Student: The target is the nucleoid-associated protein CCNA_00269 from Caulobacter vibrioides: MKDLGGLMKQAQAMQQKLADAQARLAETTVDGTSGGGMVTVTLMGNGELVRVLMDESLVQPGEGEVIADLIIAAHADAKKKLDAKQAQMMQDAAGPMAGLMGGLPGMKF

The starting design is an 86-residue minibinder: SPRLERAIIAFRLFNILYTDVMRFLERQARSLEEELERAERRGDREGAVRARRAKSRVEDLIFEVKFLHLQISVPMFMSILRLAEQ

Modelled complex:
């Protein structure tokens, strides 16, 4: 049986983990690629697009639709990675608390 | 203690609300995934773009609601523990 002081220490640790995870995510960038690496898109942890890099060979007259499609694909790849990072952050911060509170009816994270 | 009982009831009601909101958002995400799949099968590029964008916005909201839930529920749980020590 866990005592109330031990539960409080675990909850306080969780609160600190949430704050730390939020700060870390705010400083994070993720890169997504497409076209075998010909296009790279960089997103901030808040989802803001901050960079698009393209292989010079791709930049040709009449290739606008191809370039646009590759940027969209690279962004989709970056977004998937950001979503995974956000999900991992949530699991690391909330996983122990969910277990701690899971014995009470109606309590889920 | 009446204060402890009220805190537990409030915490349970908050979590019921969270569960209902999440159930609704998850249903919306599934519906948009199905819409995306239908658009892709029929070659409707514009429809697929719209469905994909809408689904991404719902998934972002799901993350935000989960994060907000933790930010509120952890202090509520700590308050319950403090009251239980009295």

Where does it sit?

Tutor: Mainly along target helices rich in methionine and leucine, and beside the target's C-terminal loop. The binder's second helix supplies most contacts. All structures and outcomes here come from a prediction model and may not reflect real binding. Each trial changes binder residues and is compared with the baseline, the best design so far.

Student: Phe63 packs on target Gln86, Met89 and Met90, Lys66 on Met90, and Arg82 grazes Met8. Does combining Phe63 to Ser, Lys66 to Met and Arg82 to Glu improve affinity?

Tutor: No, predicted affinity drops sharply, and no reliable pose emerges. Losing the aromatic ring may matter, but the changes cannot be separated.

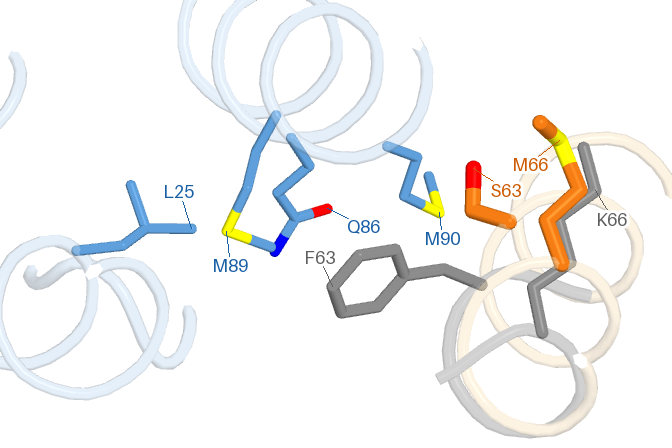
Phe63 to Ser and Lys66 to Met near target Leu25, Gln86, Met89 and Met90, with old side chains gray, new ones orange and target residues blue. The close-ups each come from a single predicted structure, whose polar contacts are dashed; a bond that most other predictions lack is treated as absent in the text.

Student: Leu70 lies against target Leu18, Met90 and Ala94. Would Leu70 to Gln beat the baseline?

Tutor: Probably not; it is predicted to fall far short, with its placement uncertain. A polar amide likely suits this greasy patch poorly.

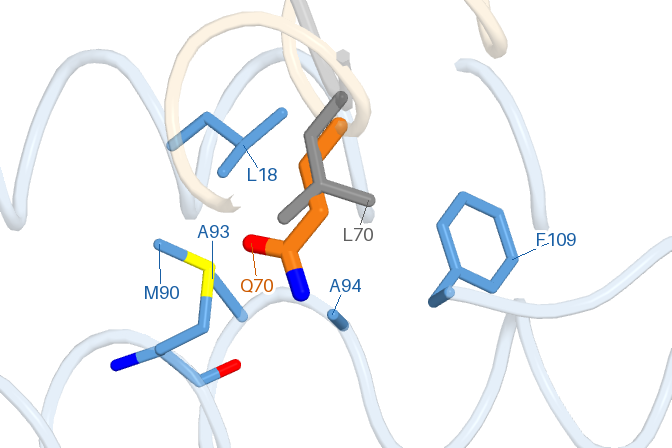
Leu70 to Gln, overlaid on the earlier pose, near target Leu18, Met90 and Ala94.

Student: Glu59 is near target Asp83, while Ile72 has no steady partner. Are Glu59 to Arg and Ile72 to Arg beneficial together?

Tutor: Yes, in the prediction, and both enter the baseline. Neither arginine makes a lasting contact. Relieving repulsion with Asp83 is plausible, though neither change is isolated.

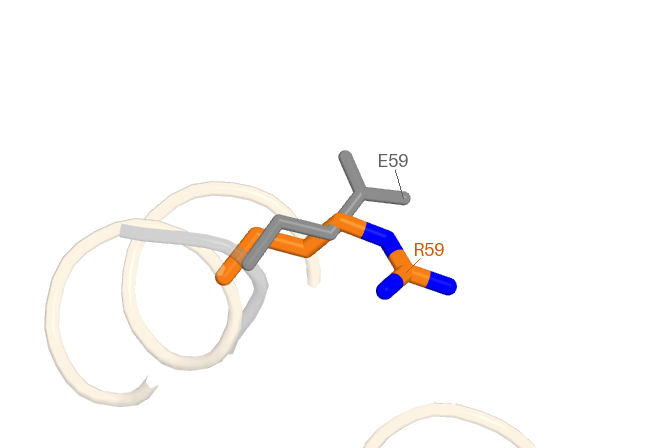
Glu59 to Arg, with no target residue close enough to draw.

Student: Ser56 just brushes target Lys79. What happens with Ser56 to Asp?

Tutor: Predicted binding improves, so it stays. Asp56 rests against Lys79, whose positive charge may outweigh repulsion from nearby target Asp83.

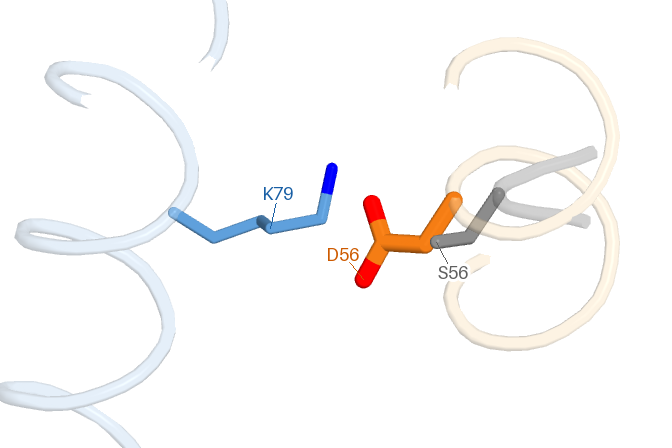
Ser56 to Asp beside target Lys79.

Student: Leu70 now touches target Leu18, Met90 and Met97. How would Leu70 to Ser affect engagement?

Tutor: It greatly weakens modelled engagement, leaving no dependable pose. Like glutamine, serine probably cannot replace leucine's nonpolar packing.

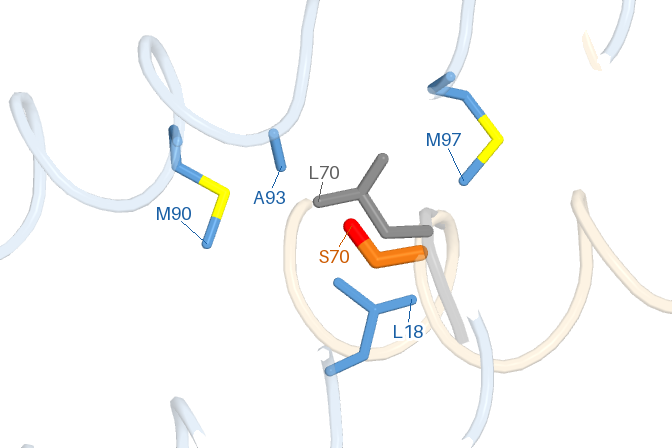
Leu70 to Ser, overlaid on the earlier pose, near target Leu18, Met90 and Met97.

Student: Phe67 contacts target Leu18, Gln22, Met89 and Met90. Does Phe67 to Leu raise affinity?

Tutor: No, predicted affinity is about steady, and the baseline keeps phenylalanine. Leucine retains Gln22 and Met90, which apparently suffices.

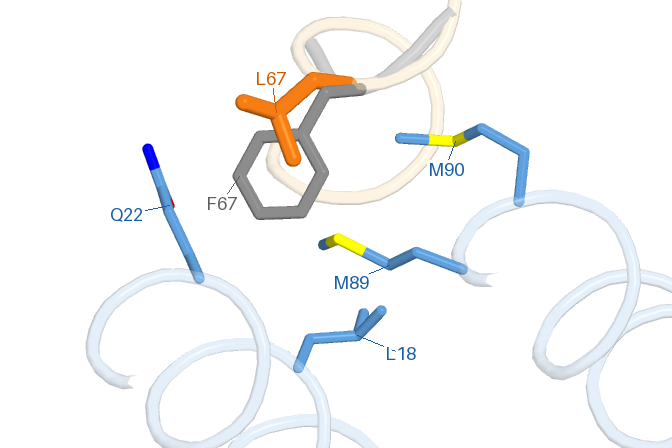
Phe67 to Leu among target Leu18, Gln22, Met89 and Met90.

Student: Phe63 now sits against target Leu25, Gln86, Met89 and Met90, and Ala84 skims Leu4. Would Phe63 to Leu with Ala84 to His outdo the baseline?

Tutor: Probably not; the model puts it far behind. Leu63 meets target Asp83, Ala87 and Met90, and His84 meets Met1 and Leu4. Binder Leu70 trades Leu18 and Met97 for Ala93, and Asp56 leaves Lys79. This suggests a shifted binder, with either change possibly responsible.

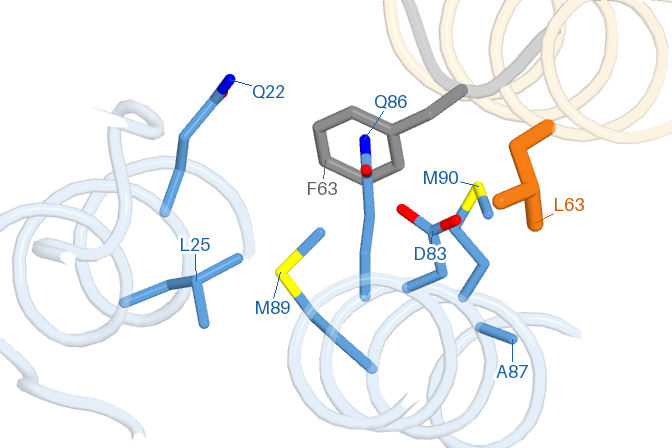
Phe63 to Leu near target Leu25, Asp83, Gln86, Ala87, Met89 and Met90.

Student: Starting from those same Phe63 contacts, is Phe63 to Gln alone beneficial?

Tutor: No, it is computed to be very detrimental. Gln63 hydrogen-bonds to target Asp83's backbone and keeps Met90, but binder Leu70 again loses Leu18 and Asp56 loses Lys79. The ring seems to hold the helix in position.

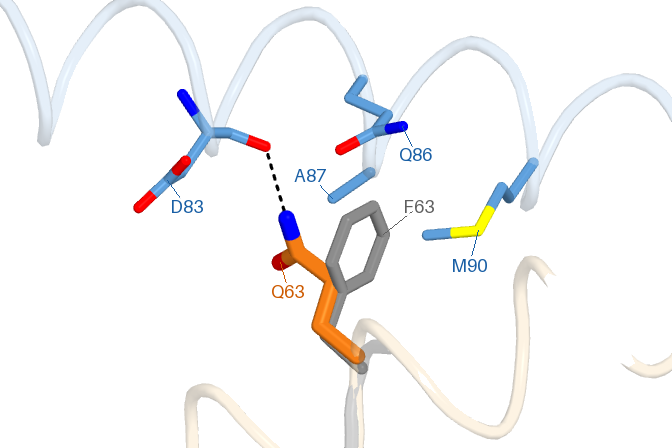
Phe63 to Gln near target Asp83, Gln86, Ala87 and Met90, with the old binder overlaid on the new pose.

Student: Arg52 lightly touches target Ile72, His75 and Ala76, and Leu70 sits on Leu18, Met90 and Met97. What happens if we pair Arg52 to Gln with Leu70 to Trp?

Tutor: Predicted binding gets much weaker, and the model cannot settle on a pose. Tryptophan may be too bulky, though Gln52 could contribute.

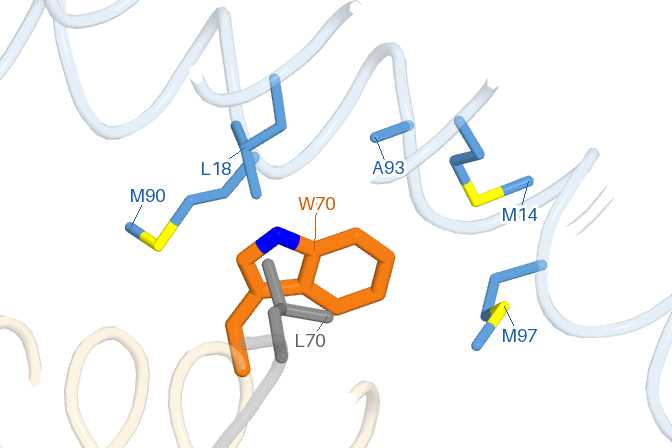
Leu70 to Trp near target Met14, Leu18, Met90 and Met97.

Student: Leu81 nestles among target Leu7, Met8 and Leu104. How would Leu81 to Tyr alter engagement?

Tutor: It weakens predicted engagement greatly. Tyr81 touches target Leu4 instead, and binder Ile80 loses Met107. The larger ring probably does not fit leucine's niche.

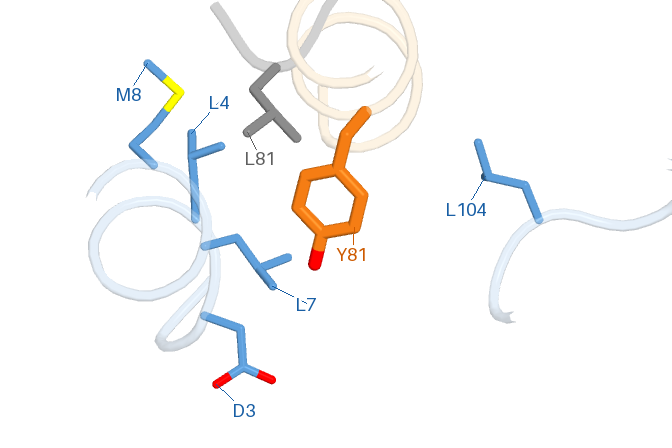
Leu81 to Tyr near target Leu4, Leu7, Met8 and Leu104.

Student: Back to Phe63, on target Leu25, Gln86, Met89 and Met90. Does Phe63 to Tyr improve affinity?

Tutor: No, expected affinity drops, though less than with glutamine. Tyr63 hydrogen-bonds to target Gln22 and keeps the old partners except Leu25. The ring likely preserves the seating, while the hydroxyl disfavors that nonpolar contact.

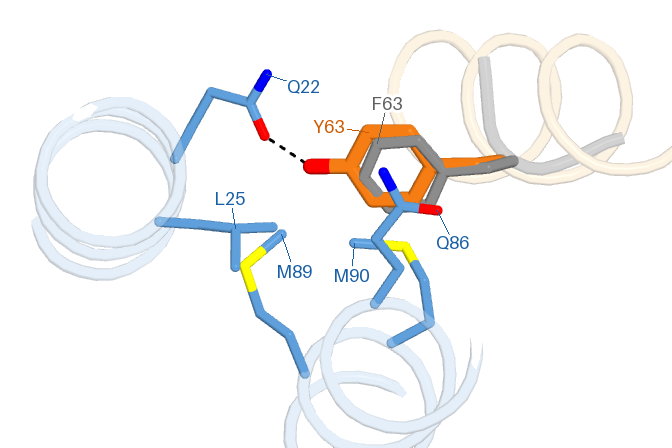
Phe63 to Tyr among target Gln22, Leu25, Gln86, Met89 and Met90.

Student: On the first helix, Arg12 hydrogen-bonds to target Gly106's backbone and leans on Phe109. Would Arg12 to Leu beat the baseline?

Tutor: Probably not; it falls short in the prediction. Leu12 merely grazes target Pro105. Other loop contacts form, but binder Ile80 loses Met107 and Leu81 loses Leu104. Arginine's hydrogen bond may position the loop.

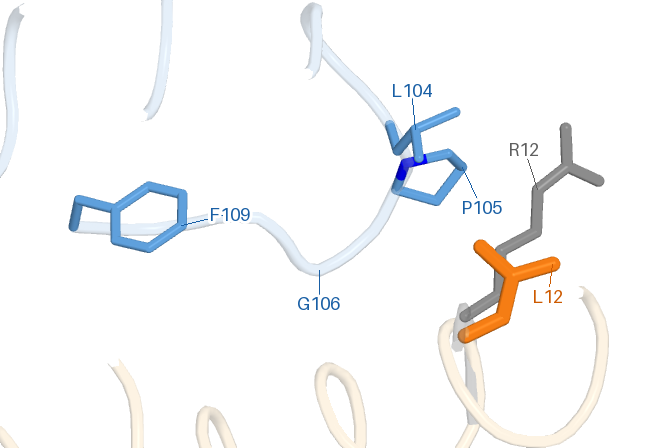
Arg12 to Leu beside target Leu104, Pro105, Gly106 and Phe109.

Student: Pro75 has only a glancing contact with target Gln15. Is Pro75 to Glu beneficial?

Tutor: Yes, it is predicted to help, and it joins the baseline. Glu75 hardly touches Gln15 either, but binder Ser73 gains target Phe109. Proline disrupts helical hydrogen bonding, so removing it may regularize the helix.

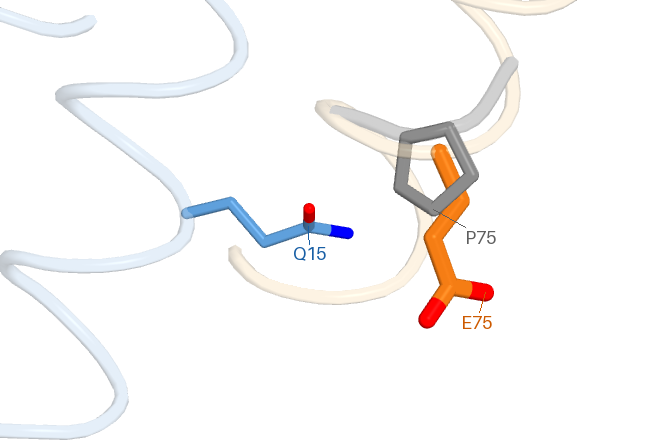
Pro75 to Glu near target Gln15.

Student: Val74 packs against target Ala11, Met14, Gln15 and Met97. What happens with Val74 to Leu?

Tutor: Nothing really; modelled binding is roughly unchanged, and valine stays. Leucine keeps the same partners, so there seems to be room but little to gain.

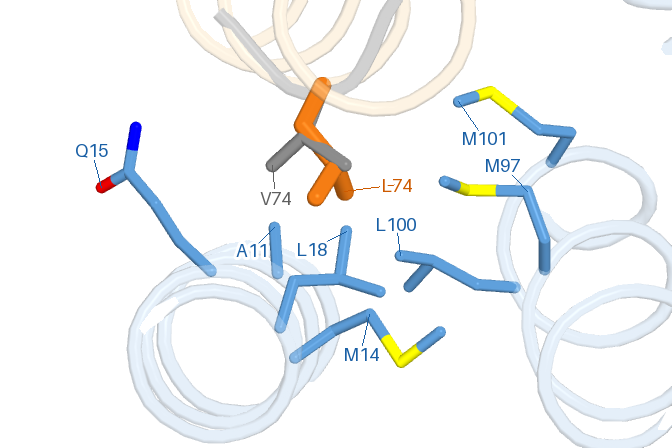
Val74 to Leu near target Ala11, Met14, Gln15 and Met97.

Student: Leu61 has no steady partner, Lys66 touches target Met90, and Phe67 touches Leu18, Gln22, Met89 and Met90. How would Leu61 to Glu, Lys66 to Gln and Phe67 to Leu together affect engagement?

Tutor: They strengthen predicted engagement and are all carried forward. Glu61 makes no steady contact, Gln66 keeps Met90, and Leu67 keeps Gln22 and Met90. Binder Gln71 gains a hydrogen bond to Gln22, which may help. Leu67 alone was neutral earlier, and no single change can take the credit.

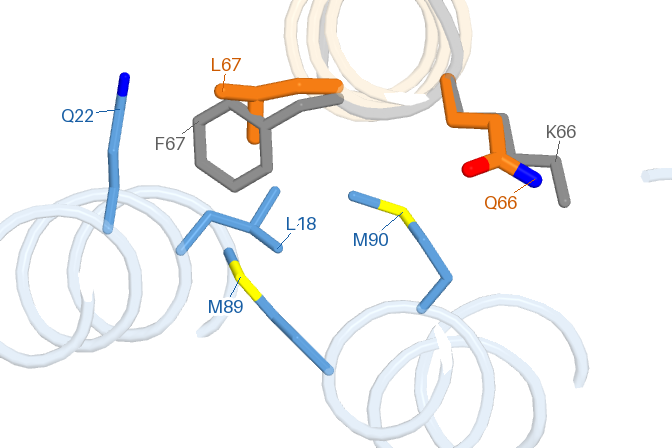
Phe67 to Leu and Lys66 to Gln near target Leu18, Gln22, Met89 and Met90.

Student: Gln71 has that bond to target Gln22, and Met78 rests on Met8 and Ala11. Does Gln71 to Tyr with Met78 to Lys improve affinity?

Tutor: No, computed affinity drops steeply. Tyr71 exchanges the bond for packing on target Leu18. Lys78 keeps methionine's partners and hydrogen-bonds to Gln15, while binder Val74 loses Ala11. The lost bond, or a charge against nonpolar residues, could be responsible.

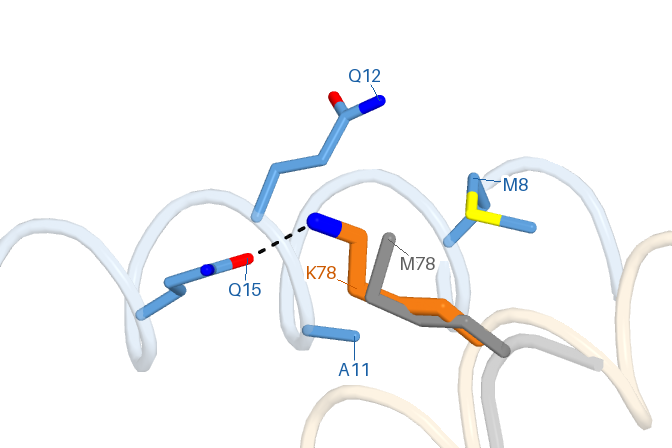
Met78 to Lys near target Met8, Ala11, Gln12 and Gln15.

Student: Which design is best overall?

Tutor: The one carrying Asp56, Arg59, Glu61, Gln66, Leu67, Arg72 and Glu75. It is predicted to bind far better than the start, with a confidently modelled interface: SPRLERAIIAFRLFNILYTDVMRFLERQARSLEEELERAERRGDREGAVRARRAKDRVRDEIFEVQLLHLQRSVEMFMSILRLAEQ

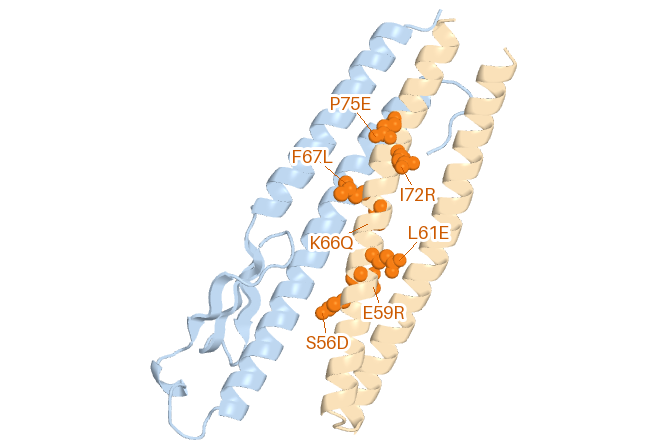
The final complex, with the target pale blue, the binder pale orange and side chains that differ from the start as orange spheres.

Student: So what does this target want from a binder?

Tutor: The predictions favor a well-fitted nonpolar stripe along a helix, without proline at binder position 75. They prefer Phe63 against target Leu25, Met89 and Met90, Leu70 against Leu18, Met90 and Met97, and Leu81 against Leu7, Met8 and Leu104. Binder Phe11, Phe77 and Met78 extend that surface, though none is tested alone. Position 67 accepts phenylalanine or leucine, and 74 valine or leucine.

Around the stripe, the predictions favor Arg12 at the target's loop and Asp56 beside Lys79. Binder Asp60 also pairs with Lys79, and Gln71 with Gln22. They argue against polar side chains at 63 and 70, and against extra bulk at 81 and possibly 70, even where a substitute offers a new contact.